Mutating a nanobody against a bacterial OmpA-like domain-containing protein

Target, a bacterial OmpA-like domain-containing protein (possibly a single domain of it): MYGIYFDTGQSVIKPESEAAMSEIAKLLKKEAGMKVNVVGHTDNVGGIDSNMKLSQARADAVVQALVGKYGIGANRLKAYGVGPLAPVASNDTEEGKAKNRRVELVKQ

Starting nanobody, numbered sequentially along the chain: QVQLVETGGGLVQPGGSLRLSCTASGFTSTIELATWYRQAPGKQRELVAVIVDAIGLRNYTDSVRGRFTISRDNTKNMVYLQMNSLKPEDTAVYYCNVNHSDSWGQGTQVTVSS

Predicted complex (target, then binder):
């Protein structure tokens, strides 16, 4: 549904994703019963242990922002980090890697 | 505290099949995320497959896509890897992991050789 993007090795939400975060928060406030899975991803650069931790950290950062900045109840959000295995684009190009460095929000 | 036991490995000819099993115990929560890794001699451990049932996610590294299937028993703390059309490059020790655990099992050896 929505994608939130990150720079290499970072779990800080990029400024370009603030509009998407705001729209997600509006939807969650309007749909008071909606619960969301927050799924973190990486590109294929770096060690596997660090990518698994990084993907979880990205998902956690989005949850923390939705809770702290936008006031969304924490019980409505479940974070998962799945590492580099669910790419949406080829990891053979920097353009594709940038698309893979993401968090996706999926309606439960 | 988490205990992971991998079974089902063995020696198989190219084109053959094996089914790996992972028994997970020693934790108070359910399996929310499960993974399979492999490590060949002299190489770094690589992530092979991931499953997250709650979001309908099953995915694989490119070299095994279409040949391997990760699954789990929803009523038990068991994770599986069905490996079809095996190639010599699949030779490795295979490890499972659950919920990003710092604990690892002994792994199970898969050897694909003619």
């Amino acid at each position: 549904m929505y994608g939130i993007y990150f720079d290499t090795g970072q779990s800080v939400i990029k400024p370009e994703s603030e509009a998407a975060m705001s729209e997600i928060a509006k939807l969650l406030k309007k749909e008071a019963g909606m619960k969301v899975n927050v799924v973190g991803h990486t590109d294929n650069v770096g060690g596997i242990d660090s990518n698994m931790k990084l993907s979880q950290a990205r998902a956690d950062a989005v949850v923390q922002a939705l809770v702290g900045k936008y006031g969304i109840g924490a019980n409505r959000l479940k974070a998962y980090g799945v590492g580099p295995l669910a790419p949406v684009a080829s990891n053979d190009t920097e353009e594709g890697k940038a698309k893979n460095r993401r968090v996706e929000l999926v309606k439960q | 505290q988490v205990q992971l036991v991998e079974t089902g490995g063995g020696l198989v000819q190219p084109g053959g099949s094996l089914r790996l099993s992972c028994t997970a115990s020693g934790f108070t929560s359910t399996i929310e995320l499960a993974t399979w890794y492999r490590q060949a001699p002299g190489k770094q451990r690589e992530l092979v497959a991931v499953i997250v049932d709650a979001i309908g996610l099953r995915n694989y590294t490119d070299s095994v896509r279409g040949r391997f299937t990760i699954s789990r028993d929803n009523t038990k703390n068991m994770v599986y890897l069905q490996m079809n059309s095996l190639k010599p490059e699949d030779t490795a020790v295979y490890y499972c992991n659950v919920n990003h655990s710092d604990s690892w099992g002994q792994g199970t050896q898969v050897t694909v050789s003619s």

All structures and outcomes described here came from a structure prediction model, and binding was never measured.

1. E32F changed a CDR1 glutamate of the nanobody that formed a salt bridge with the target's Lys78. By the model, the mutant was about as likely to bind as the starting design, which remained the working design. The nanobody took up a different pose, with Phe32 against the target's Tyr80 and Val82. The new nonpolar contacts may have offset the lost charge pair, although the change of pose complicated the comparison.

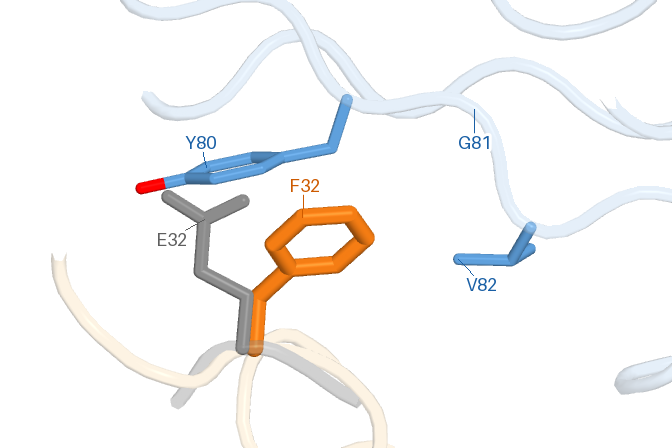
E32F near target Tyr80, Gly81 and Val82, with the old binder laid onto the new pose, the old side chain gray, the new one orange and target residues blue. The close-ups each come from a single predicted structure, whose polar contacts are dashed; the text follows the consensus of the predictions, so the two can differ.

2. L33W replaced a CDR1 leucine that only grazed the target's Met52, Gly81 and Val82. The result was a large predicted loss. The model could no longer place the nanobody with confidence, possibly because the rigid double ring of tryptophan needed more room than this spot offered.

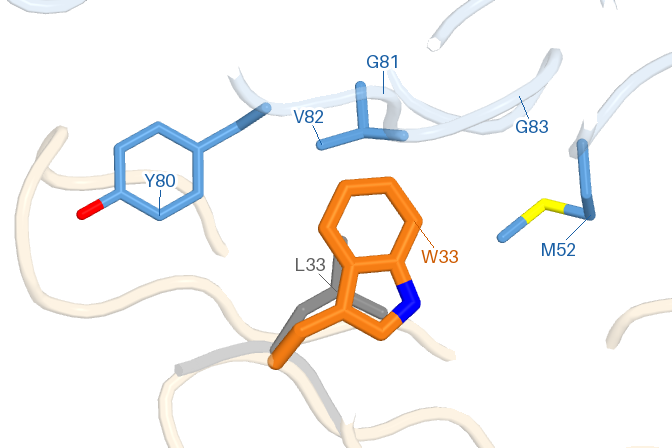
L33W laid onto the earlier design's pose, near target Met52, Tyr80, Gly81 and Val82.

3. L33M put methionine in place of the same lightly touching leucine. Predicted binding was essentially unchanged, and leucine stayed. Met33 lay against the target's Gly81 and Val82, and the backbone of the nanobody's Ala54 gained a hydrogen bond to the target's Asn37. A flexible chain of roughly leucine's size apparently fitted, but the added contacts brought no clear benefit.

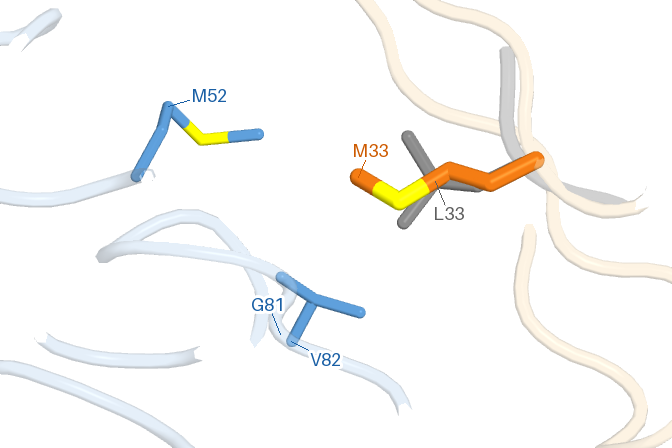
L33M beside target Met52, Gly81 and Val82.

4. I55R altered a CDR2 isoleucine that rested on Asn37 and Val39, in a strand of the target. This mutant was predicted to bind far worse. No reliable pose emerged, so its contacts were unknown, but a long, charged side chain was probably a poor substitute for a compact hydrophobic one next to a valine.

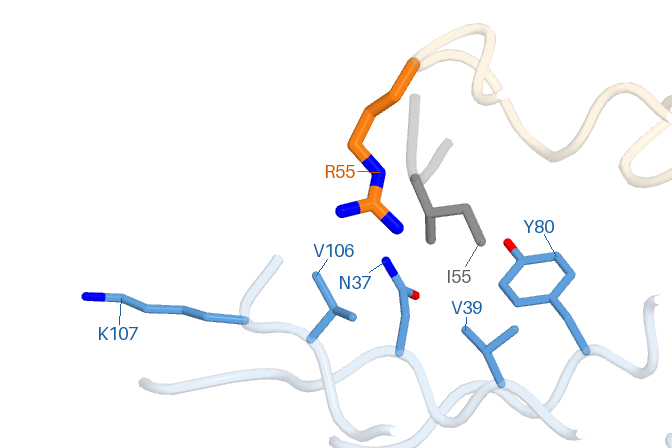
I55R laid onto the earlier design's pose, near target Asn37, Val39, Tyr80 and Val106.

5. V50E exchanged a CDR2 valine that touched Leu85, in a loop of the target. The model made the mutant far less likely to bind and gave it no dependable placement. Covering a carboxylate with a leucine would strip away its water without supplying a polar partner, which could account for the loss.

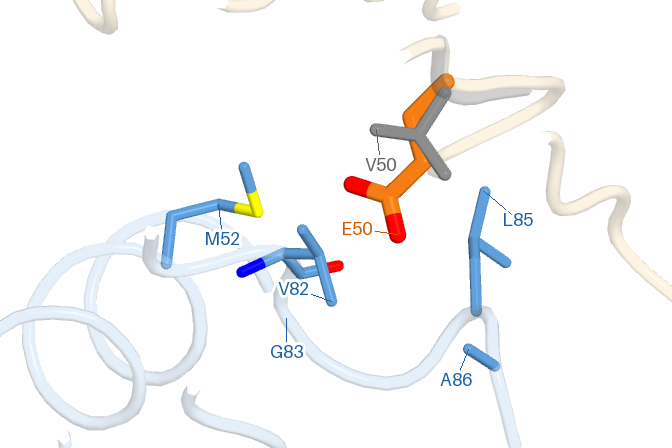
V50E laid onto the earlier design's pose, near target Met52, Val82, Leu85 and Ala86.

6. D53S changed a CDR2 aspartate that had no consistent contact with the target. There was neither a predicted gain nor a predicted loss, and the mutation was not kept. Ser53 also stayed out of the interface, suggesting that the charge here mattered little.

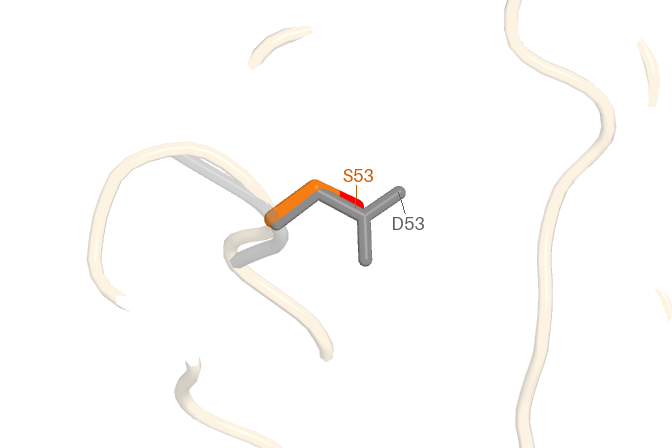
D53S, with no target residue close enough to be drawn.

7. I55G removed the CDR2 side chain that lay on the target's Asn37 and Val39. The mutant was expected to be a weaker binder, and its position on the target became uncertain. Glycine left no side chain to cover that patch and may also have loosened the loop. Together with I55R, this pointed to a need for nonpolar bulk.

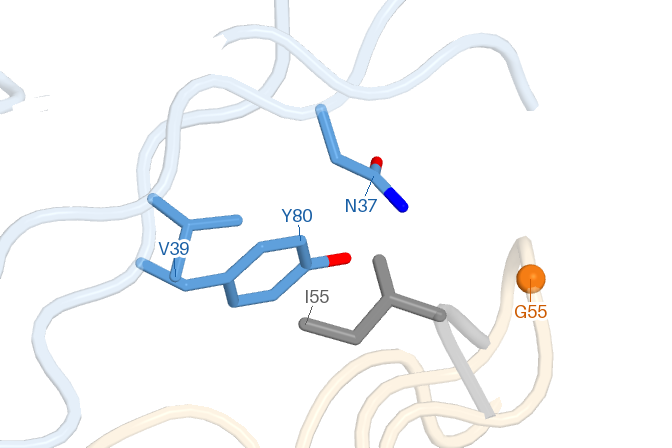
I55G beside target Asn37, Val39 and Tyr80.

8. T30S took a methyl group from a CDR1 threonine that made no lasting contact with the target. The mutant was predicted to bind about as well as the working design, which kept its threonine. Serine did not engage the target either, so this small change probably had little to disturb.

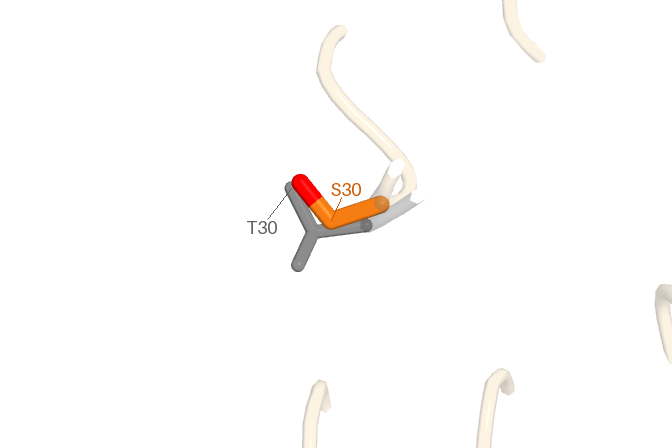
T30S, with no target residue near enough to appear.

9. N59F replaced a CDR2 asparagine that sat against the target's Leu85. It brought a predicted gain and entered the working design. Phe59 touched the same leucine, and the nanobody's Ala54 came into contact with the target's Tyr80. An aromatic ring probably suited leucine better than a polar amide had: the partner was the same, but the chemistry was better matched.

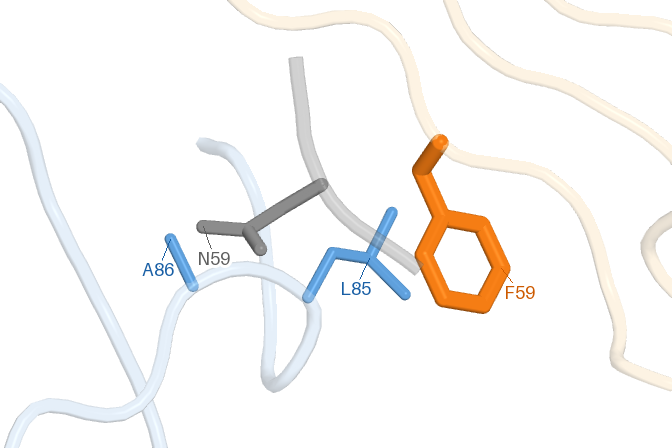
N59F beside target Leu85 and Ala86.

10. H100Y changed a CDR3 histidine that, in the working design, touched Met52 and Gln56 on a target helix and formed hydrogen bonds to Gln56 and the backbone of the target's Gly81. By the model, this mutant was less likely to bind. Tyr100 retained only the Met52 contact. Its longer side chain presumably could not put a polar group where the histidine's ring nitrogens had been.

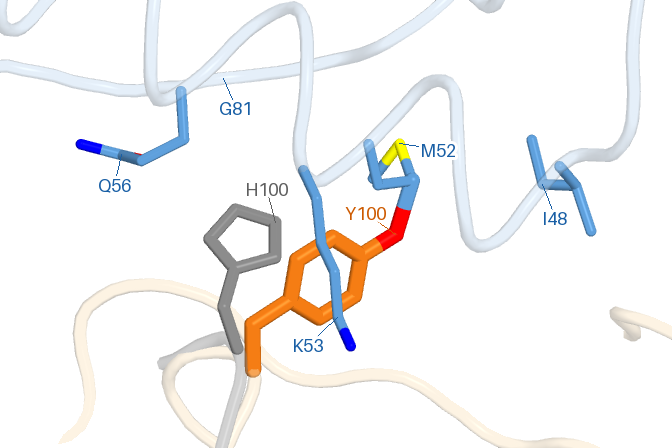
H100Y among target Ile48, Met52, Lys53, Gln56 and Gly81.

11. L33M was made again, now alongside Phe59, in a design where the nanobody's Leu33 leaned on the target's Met52. The prediction hardly moved, and leucine was retained. Met33 touched the same target residue, consistent with these two medium-sized hydrophobic side chains being interchangeable here.

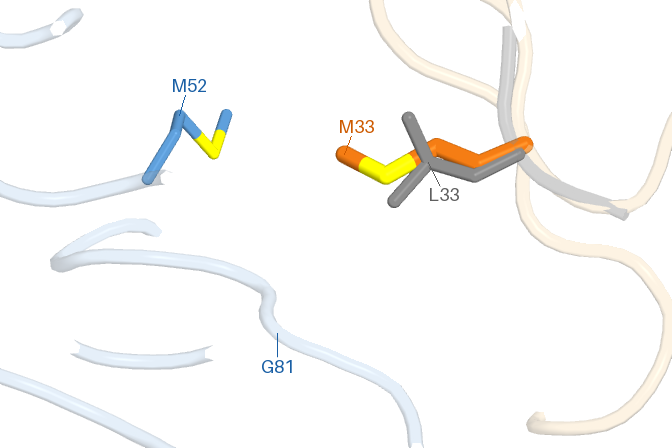
L33M beside target Met52 and Gly81.

12. L57N swapped a CDR2 leucine that covered Val82, in a target loop. A large predicted loss followed, and the model found no trustworthy arrangement of the complex. Asparagine is only somewhat smaller than leucine and similarly branched, so its polarity against a hydrophobic surface was the likeliest cause.

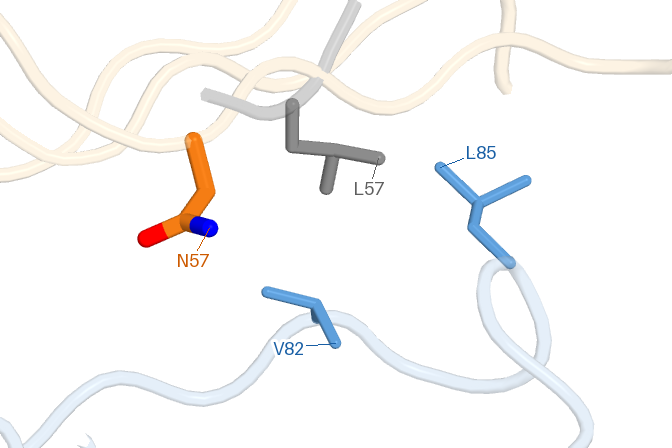
L57N beside target Val82 and Leu85.

13. E32D shortened the CDR1 glutamate that lay along the target's Lys78 and formed a salt bridge with it. The mutant was predicted to bind better, and the working design became N59F+E32D. Asp32 kept the salt bridge and now rested against the target's Tyr80. The shorter, less flexible chain may have held the charge in place while fitting more closely beside the ring.

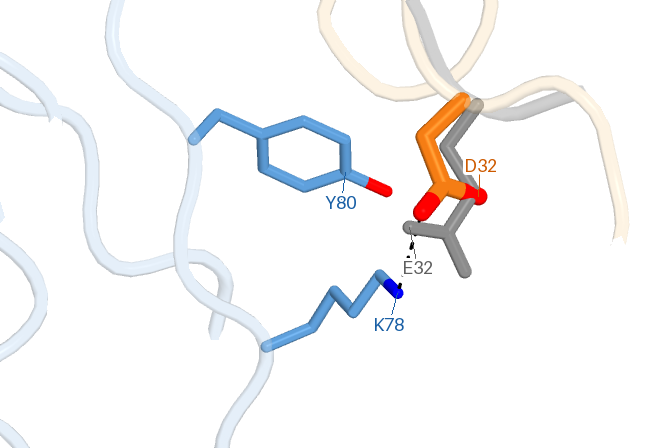
E32D beside target Lys78 and Tyr80.

14. D32R reversed the charge of that aspartate, which paired with the target's Lys78 and touched its Tyr80. The outcome was a predicted loss. Arg32 contacted both residues and formed a hydrogen bond to the backbone of the target's Ala79, but the salt bridge was gone, as was a contact between the nanobody's Ile55 and Tyr80. The new bond probably could not compensate for placing like charges together.

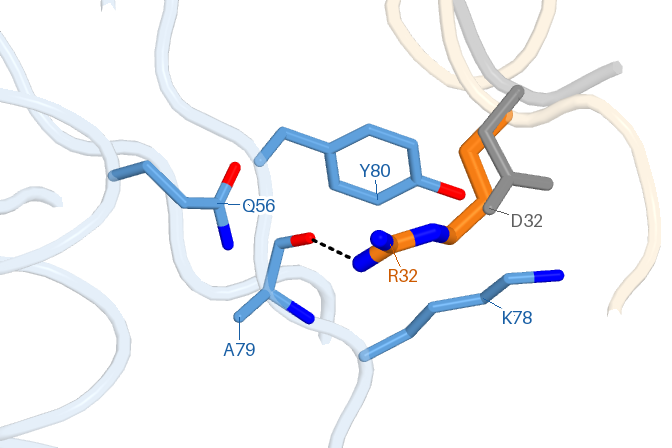
D32R among target Gln56, Lys78, Ala79 and Tyr80.

15. I55N replaced the CDR2 isoleucine, which at this stage touched the target's Asn37, Val39 and Tyr80. The mutant was predicted to bind worse. Asn55 merely brushed the target's Asn37 and Gln108, and the pose shifted. The nanobody's Leu33 moved from target Met52 to Tyr80, and its Leu57 from target Val82 to Val106, while its Leu47 reached Met52 and its Ala54 left Tyr80. Like arginine and glycine, asparagine seemed unable to provide a hydrophobic anchor for this loop.

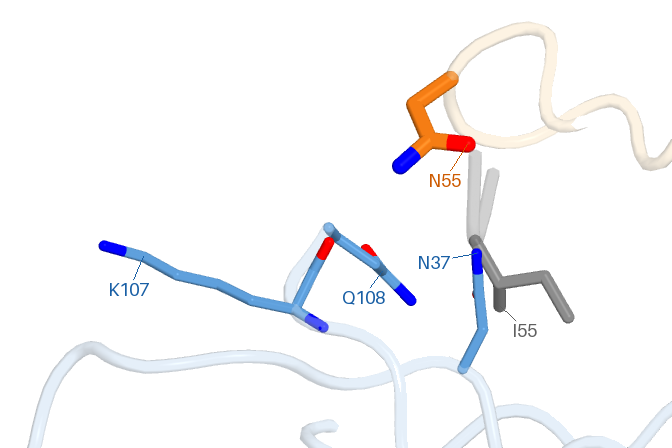
I55N with the old binder laid onto the new pose, near target Asn37, Lys107 and Gln108.

16. V52F enlarged a CDR2 valine that touched the target's Tyr80. Expected to be a stronger binder, this mutant became the working design. Phe52 reached across the target's Val39, Tyr80 and Val82. The nanobody's Asp32 gained a hydrogen bond to Tyr80, its Leu33 moved from target Met52 to Tyr80, its Ile55 traded target Asn37 for Val82, and its Ala54 lost contact with Tyr80. The ring probably filled hydrophobic space that valine had left open, though the neighboring adjustments may also have contributed.

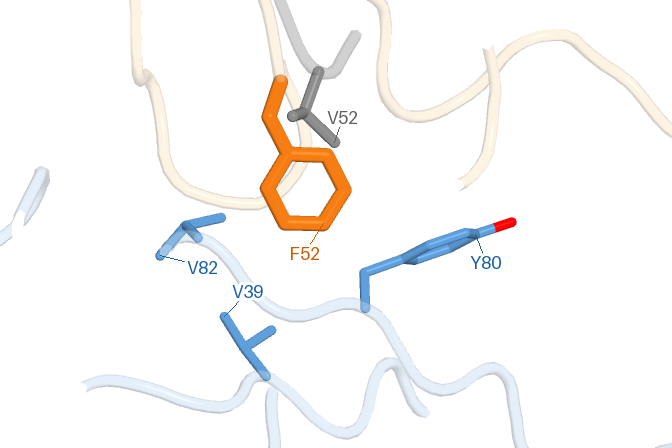
V52F beside target Val39, Tyr80 and Val82.

17. H100T substituted the CDR3 histidine that touched the target's Met52 and Gln56 and hydrogen-bonded to Gln56 and the Gly81 backbone. The model rated the mutant less likely to bind, so histidine stayed. Thr100 preserved all of these interactions except the hydrogen bond to Gln56, and the nanobody's Leu33 gained a contact with the target's Val82. Since tyrosine had also lost the Gln56 bond, histidine's advantage plausibly lay in reaching both polar partners at once.

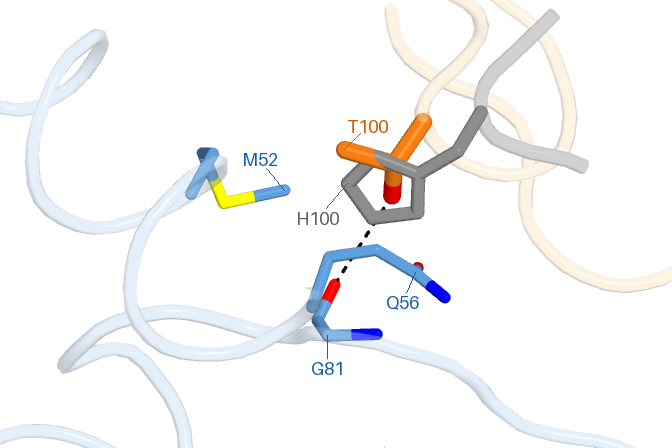
H100T beside target Met52, Gln56 and Gly81.

The best design overall was E32D+V52F+N59F, which had a confidently modelled interface and was predicted to bind far better than the starting nanobody.

Final sequence: QVQLVETGGGLVQPGGSLRLSCTASGFTSTIDLATWYRQAPGKQRELVAVIFDAIGLRFYTDSVRGRFTISRDNTKNMVYLQMNSLKPEDTAVYYCNVNHSDSWGQGTQVTVSS

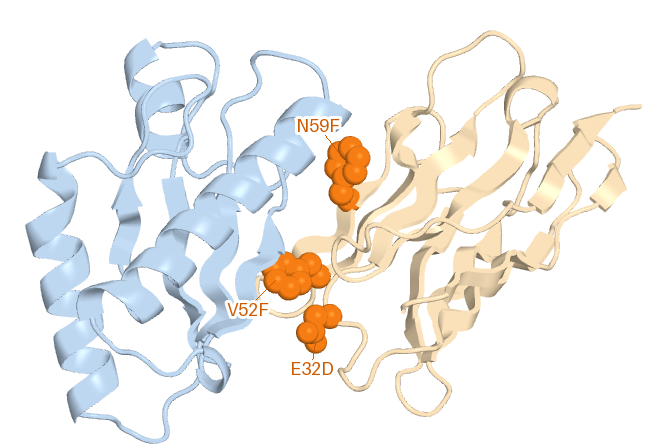
The whole final complex, with the target pale blue, the binder pale orange and the side chains changed by E32D+V52F+N59F as orange spheres.

The predictions favored a binder that covered the target's Val39, Tyr80, Val82 and Leu85 with hydrophobic side chains, mostly from CDR2. Phenylalanine was preferred at nanobody positions 52 and 59, with the aliphatic Val50, Ile55 and Leu57 completing the cover. In the final model, framework Leu47 also lay against the target's Ile48 and Leu85, and CDR3 Asn99 against its Tyr80, but neither position was varied.

At two nanobody positions, the model favored specific polar chemistry. Position 32 did best with aspartate, a short acid that paired with the target's Lys78 and, in the final design, hydrogen-bonded to its Tyr80. Position 100 did best with histidine, which bridged the target's Gln56 and Gly81 backbone while resting on Met52. Elsewhere in the nanobody, position 33 accepted leucine or methionine, and positions 30 and 53, outside the interface, tolerated serine.

The predictions argued against charged or polar replacements at nanobody positions 50, 55 and 57, glycine at 55, a positive charge at 32, and substitutions at 100 that gave up a hydrogen bond. Added bulk was favored only where there seemed to be room for it: phenylalanine gave predicted gains at 52 and 59, whereas tryptophan at 33 gave a large predicted loss.